Antibody mutations against UniProt Q2FT37

This site on the target, UniProt Q2FT37, poses a mixed chemical problem. Hydrophobic side chains lie beside exposed backbone and charges of both signs, so a binder must cover nonpolar surface without leaving polar groups buried and unpaired. All structures and outcomes here are computed predictions, and none has been measured experimentally.

Target sequence: MGHHLKRVVSPKSWGIPRKTDKFVTKTSPGPHNKNALPIVVWARDQMGIVRNMKEAKHVLREREIIVNGRPVRHPDMGIGIFDIVSIPKSGKHYRILRDKKGRHVTIPIDEDAASSRLVKITNKTIVKGGRIQLNLRDGSNVLTDKQYKSGDSIVLSLKEGQKNEIIDHFPFQPGNMAMIIGGKHSGVVGRIIEHIPVPGSLPNRVILKDESSGESFETIDEYVVMVGRESPAIDRWGIEE

Starting antibody Fv: VH: QVQLVQSGAEVKKPGASVKVSCKASGYTFTHYYMHWVRQAPGQGLEWVGYINPIMGGIFYAQKFRGRVTMTRDTSISTAYMELSRLRSDDTAVYYCAREYDWLWGYSDYWGRGTLVTVSS VL: QAVLTQPPSVSGAPGQRVTISCTGSSSNIGAGYDVHWYQQLPGTAPKLLIYGNSNRPSGVPDRFSGSKSGTSASLAITGLQAEDEADYYCQSHDSSLSAVVFGGGTQLTVL

Modelled complex:
């Protein structure tokens, strides 16, 4: 049981019944930290497409499940919000989102929607040769010669021959649409009102207007993912208002 | 053994809605996707969409988006397809079909069909 | 106007061999999606005949066989019998439509 959590202590974001199994698979280190959903939990418990770990290992060994354009090999590899999960043989594609309770939900999407992914820029660095490396929330990196800022979102192509090309950009700025991915307001879609830098090691604050209720609220910049520009484009990602 | 029992024939006027049911027995309902496929008189098969009954995830053919709603009730092992704003070219037999292998996407058991007639 | 093209009809005498073609494109069969075949007897629902290009489910006689090559698939029926008189449909997936797609159907007549 070295790689298993007790099911009672599993994150609520996984959306699994806590009393049905004694132990669940722990996530391995990877792009989505502690809130990542193990691919085996997704396949068995959310999707019902495998019955047990043995079937899951067989499916993964056969490269039947693709996450963000790469076959998943390990049953405890984590998936998280905005990830694209594909089953190439049957042409089924999914986007991982969160509901208003902050739990992972799986939204079926078509091939066109599955050909790109949304990702937040966490920081950037100048690398050898003076090029700009964008460091992304999922732990991946992209080189660019264009100006992007920490807190922005970019859309990366998953198409063969165009993989990791930046095909769209959503600036982190007042008036633009964001989704909250953590804390009390997880799953809320809001419009940025103000970004409040905080000196020292404390998180910066962000003030948003809840798109559905019209009420303002505060969160930290870590929990803010830009999902659109100033105009309403929120249904592009399958996000309910 | 495996059976898909569909609701009876319906006659509707243009602009109305119809809801067809498909009750499954002989297997674990939540382990298999359910497809809906229609066949106009004298015509071929046309895919409408599917539902994954464990979480209610749905996917519709683009032609039907905005007019079709697929639901299920896992407590009675029943899938539903509702088609709204009916028009005469929606006259068809509507089949439910169980997807056996989620990897390959083929249907191994079919209901007997529900004739929906749309006429004024 | 079916996405997959089948001949509208084929015929054969008892004991003979017939084939039914299913022609697709680079967005379906040519993209590597499998082809499945269904038999529809008059007045009945479709019934699975071949899956995954060439596999027969239990209860389907071995005189039915399927194959796939390039952008096309084929259903072969040997030792033709009177009860084989039916409509036959191929099925695949189309990535440009994001949809399950069927052939237009082939009416088999046993002479």

Numbering is sequential along each chain. Antibody residues are marked VH or VL, and unmarked residues belong to the target. Each variant is made from the baseline, the best design so far, and compared with it.

1. Problem: What does VH H31M do in CDR-H1? Solution: It brings a large predicted loss. The histidine only grazes target G48 and R51, yet with methionine the model cannot place the antibody reliably. Such light contacts do not explain the loss, and the starting design remains the baseline.

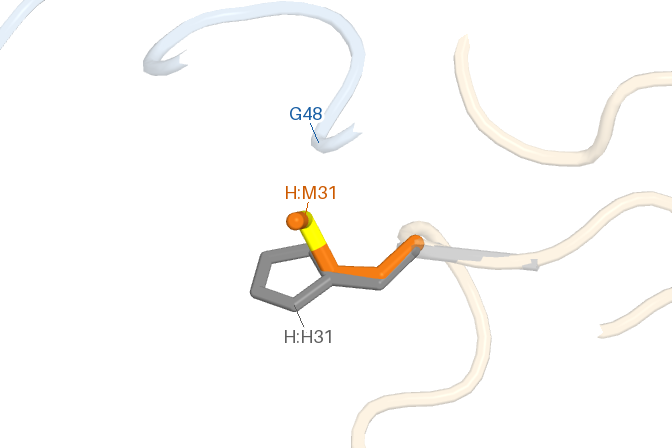
VH H31M near target G48, with the old binder laid onto the new pose, the old side chain gray, the new one orange and the target blue. Here and below, any dashes link polar atoms that lie close in one sampled model; the text counts only contacts that most of the models share.

2. Problem: How does VH I54Q fare in CDR-H2? Solution: It ranks far higher and becomes the baseline. Isoleucine rests against target M47, while glutamine keeps that contact, reaches G48 and hydrogen-bonds to the D45 backbone. Neighboring VH M55 shifts from Q46 to M47 and T106. The amide probably suits this spot because it can pair with exposed backbone, which a hydrocarbon cannot.

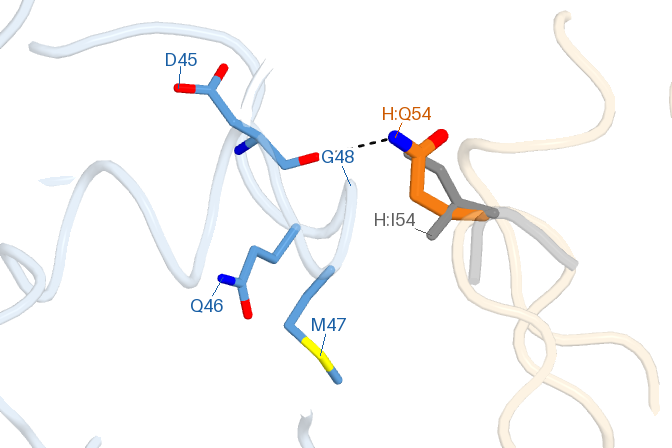
VH I54Q with target D45, Q46, M47 and G48.

3. Problem: What follows from VH H31S? Solution: The ranking is about level, so the baseline stays. In this baseline, VH H31 lies against target R51 and hydrogen-bonds to it, whereas serine only brushes G48 and R51. That bond may be dispensable, or offset by new contacts elsewhere, including a salt bridge from VH R65 to target E240.

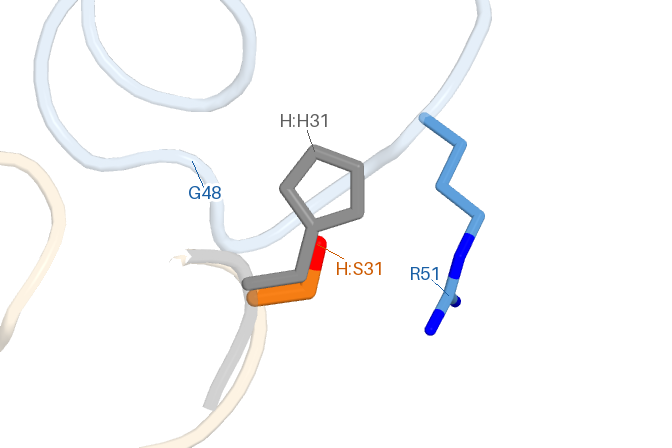
VH H31S beside target G48 and R51.

4. Problem: What happens with VH Y32E+L103F, in CDR-H1 and CDR-H3? Solution: The variant is far less likely to bind, by the model, and is dropped. Beforehand, VH Y32 skims target R51, while VH L103 contacts E64 and K89 and shares a backbone-to-backbone hydrogen bond with S90. Afterward there is no dependable pose. The added charge or the bulky ring could be responsible, but the pair does not separate them.

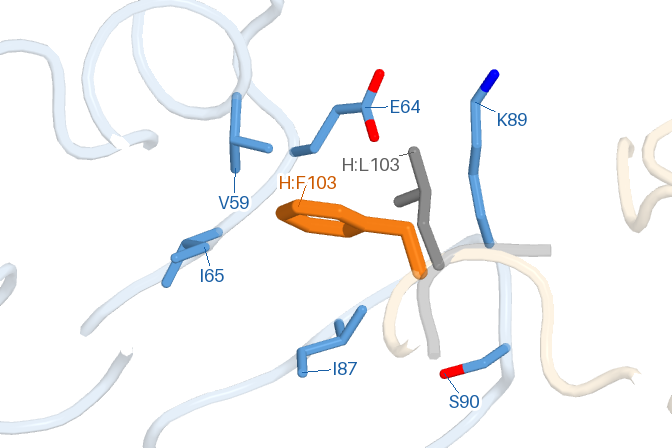
VH L103F among target V59, E64, I65, I87, K89 and S90.

5. Problem: How does VH L103S alone compare? Solution: It ranks far lower, and leucine stays. The baseline's contacts with target E64, K89 and S90 give way to an uncertain placement. Serine could in principle make the same backbone bond, which suggests that this position needs enough side chain to seat the loop.

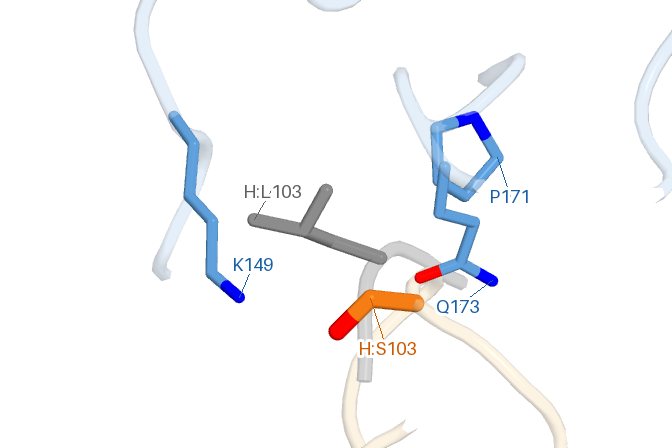
VH L103S with target K149, P171 and Q173, the old binder laid onto the new pose.

6. Problem: What is the effect of VH M55N+L103I? Solution: The pair is computed to be favorable, and both mutations carry forward. In CDR-H2, VH N55 trades methionine's packing against target M47 and T106 for a hydrogen bond to the Q46 backbone. VH I103 preserves leucine's contacts with E64, K89 and S90, though VH W102 loses a backbone bond to K92. The new polar contact may help, but neither mutation can be credited alone.

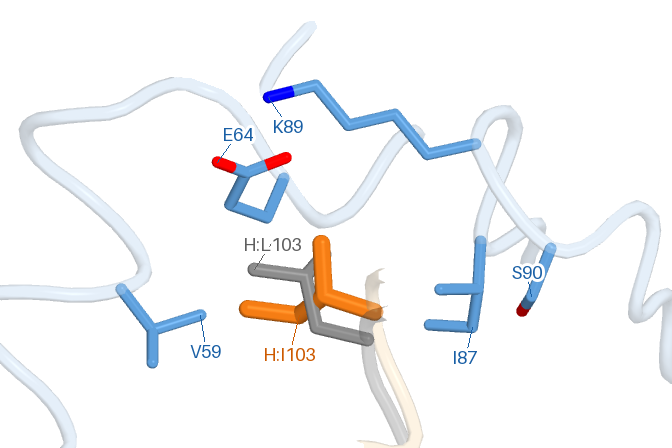
VH L103I with target V59, E64, I87, K89 and S90.

7. Problem: Where does VH W104L, in CDR-H3, rank? Solution: It ranks slightly higher and joins the baseline. Tryptophan scarcely reaches target K89 and S90, whereas leucine settles against K89, and the VH W102 backbone bond to K92 returns. The smaller side chain may fit more easily along the lysine's hydrocarbon stem.

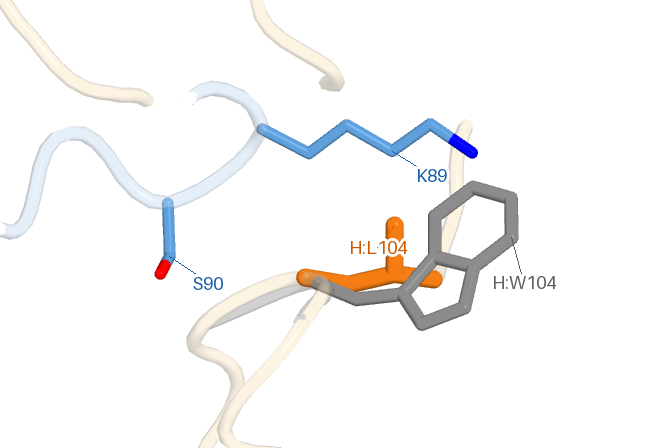
VH W104L beside target K89 and S90.

8. Problem: What comes of VH N52W+I103K? Solution: Predicted binding is essentially unchanged, and neither is kept. In CDR-H2, tryptophan retains asparagine's bond to the target M47 backbone and adds packing with M47 and I49. However, VH Q54 loses its D45 bond and G48 contact, and VH N55 loses its Q46 bond. VH K103 keeps E64 and the backbone pairing with S90, but gives up K89 and a second S90 bond. These changes plausibly cancel.

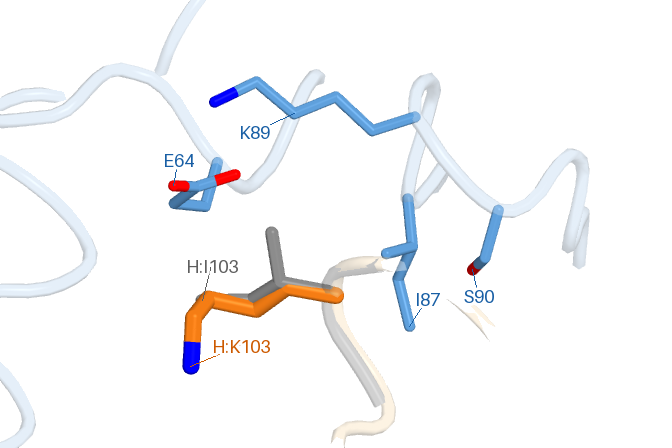
VH I103K with target E64, I87, K89 and S90.

9. Problem: How does the model treat VH Y50F in CDR-H2? Solution: It ranks about the same, leaving the baseline in place. Either ring lies against target K92, so the hydroxyl seems to contribute little. Elsewhere, VH I103 loses one backbone bond to S90.

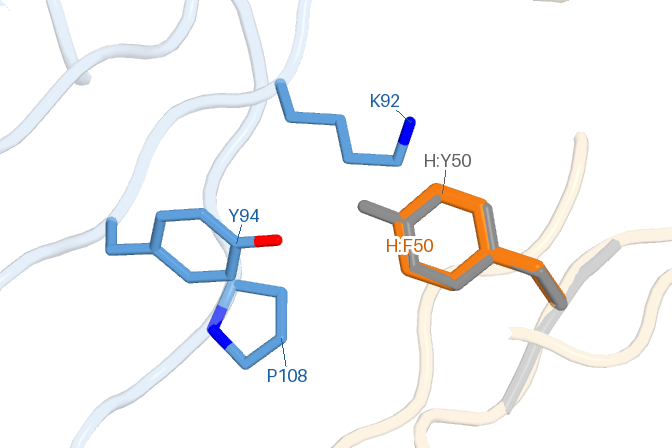
VH Y50F near target K92, Y94 and P108.

10. Problem: What does VL S98T do in CDR-L3? Solution: It gives a predicted loss, so serine stays. Both residues touch target D110 and hydrogen-bond to the E111 backbone, so local contacts do not explain the result. Farther away, VH W102 and VH I103 lose backbone bonds to K92 and S90 respectively, while VL H93 gains a bond to S90 and VH I58 meets E241. The extra methyl group may shift the fit.

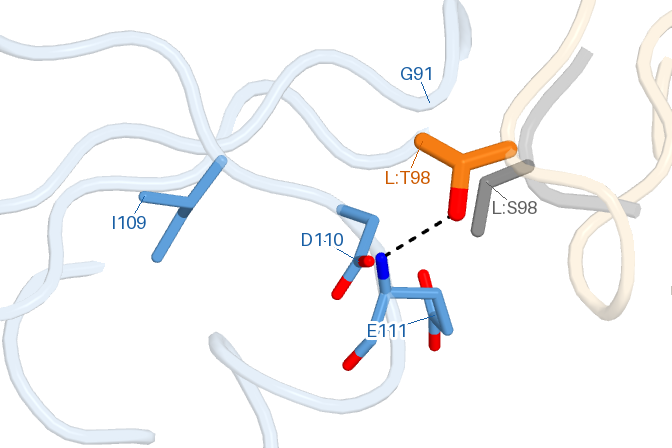
VL S98T with target G91, I109, D110 and E111.

11. Problem: How does VH Y50W + VL H93Y fare? Solution: A slight predicted gain makes it the baseline. VH W50 extends the old contact with target K92 to Y94 and P108. In CDR-L3, where histidine touches only G91, tyrosine lies against S90, G91 and E111 and hydrogen-bonds to E111 and the G91 backbone. VH W102 loses its backbone bond to K92. The larger rings probably cover more surface, though their separate contributions are unknown.

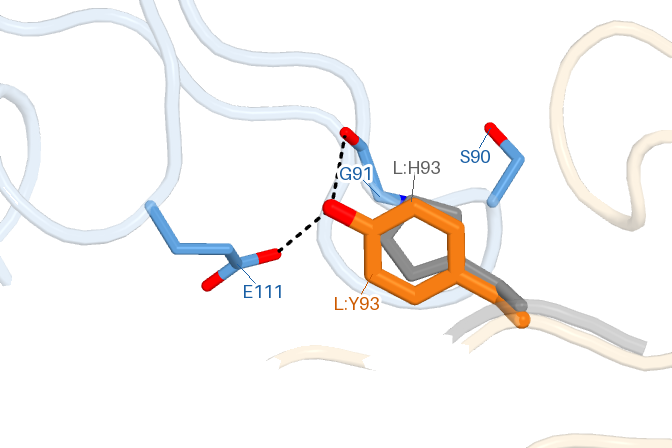
VL H93Y beside target S90, G91 and E111.

12. Problem: What results from VH Y33W+I103Q? Solution: The pair is computed to be unfavorable and is set aside. In CDR-H1, tryptophan keeps the contact with target K92 and adds M47 and I49, but forfeits tyrosine's hydrogen bond to Y94. VH Q103 retains E64 and S90 but leaves K89. Packing is also lost between VH F59 and P108, VH W102 and I65, and VL Y93 and S90. Either mutation could account for the loss.

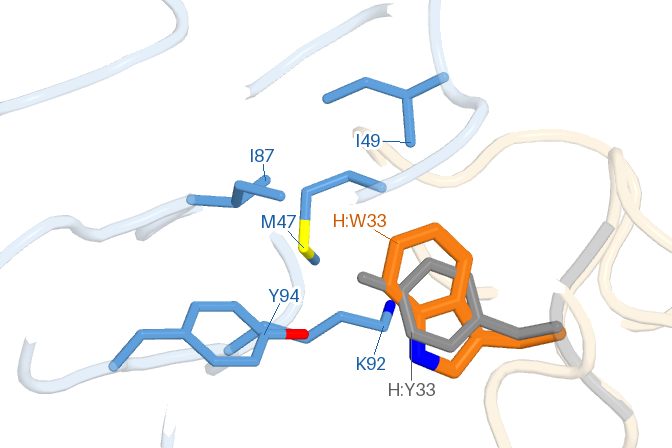
VH Y33W among target M47, I49, I87, K92 and Y94.

13. Problem: What is the effect of VH G105S in CDR-H3? Solution: It is computed to be roughly neutral, and glycine stays. Serine rests against target S90, which glycine hardly reaches. VH R65 gains a salt bridge to D110, and VH W102 regains its backbone bond to K92. These additions do not explain the flat result.

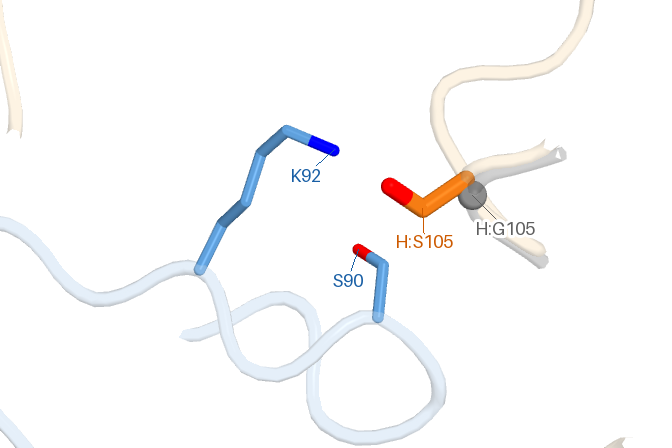
VH G105S near target S90 and K92.

14. Problem: Where does VH G57V, in CDR-H2, rank? Solution: It roughly ties with the baseline and is not adopted. Glycine grazes target P108, while valine contacts both Y94 and P108, and other VH residues reach L5 and V8. Meanwhile VH W50 and VH F59 lose P108, and VL Y93 loses S90. Valine appears mainly to redistribute the packing.

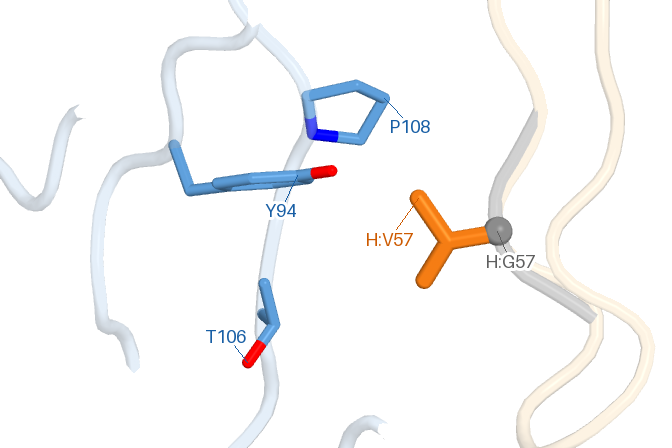
VH G57V with target Y94, T106 and P108, the old binder laid onto the new pose.

The best design overall is variant 11, carrying VH Y50W+I54Q+M55N+L103I+W104L and VL H93Y. It ranks far higher than the start, and its interface is predicted with confidence.

Final sequence: VH: QVQLVQSGAEVKKPGASVKVSCKASGYTFTHYYMHWVRQAPGQGLEWVGWINPQNGGIFYAQKFRGRVTMTRDTSISTAYMELSRLRSDDTAVYYCAREYDWILGYSDYWGRGTLVTVSS VL: QAVLTQPPSVSGAPGQRVTISCTGSSSNIGAGYDVHWYQQLPGTAPKLLIYGNSNRPSGVPDRFSGSKSGTSASLAITGLQAEDEADYYCQSYDSSLSAVVFGGGTQLTVL

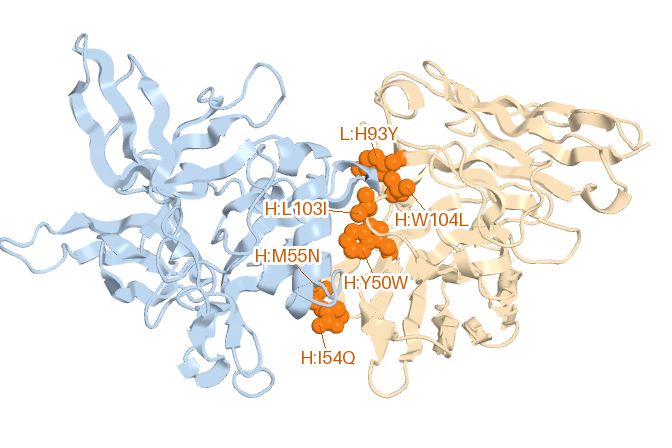
The final complex, with the target pale blue, the binder pale orange and side chains that differ from the start as orange spheres.

The predictions favor polar amides along the target backbone from D45 to M47. VH Q54 has the clearest support, and VH N52 and VH N55 form similar bonds. VH W102 covers hydrophobic I49, V59, I65 and I87, VH E99 pairs with K92, and VH F59 lies along P108 to D110, although no variant tests these three. Beside K89, the model favors medium aliphatic side chains, as in VH I103 and VH L104. Aromatic VH Y33, VH W50 and VL Y93 cover the stretch from S90 to Y94, and small VL S98 meets the E111 backbone.

The predictions argue against methionine at VH 31, serine at VH 103 and threonine at VL 98, as well as the pairs VH Y32E+L103F and VH Y33W+I103Q. Extra bulk is expected to offer little where its new contacts displace those of its neighbors.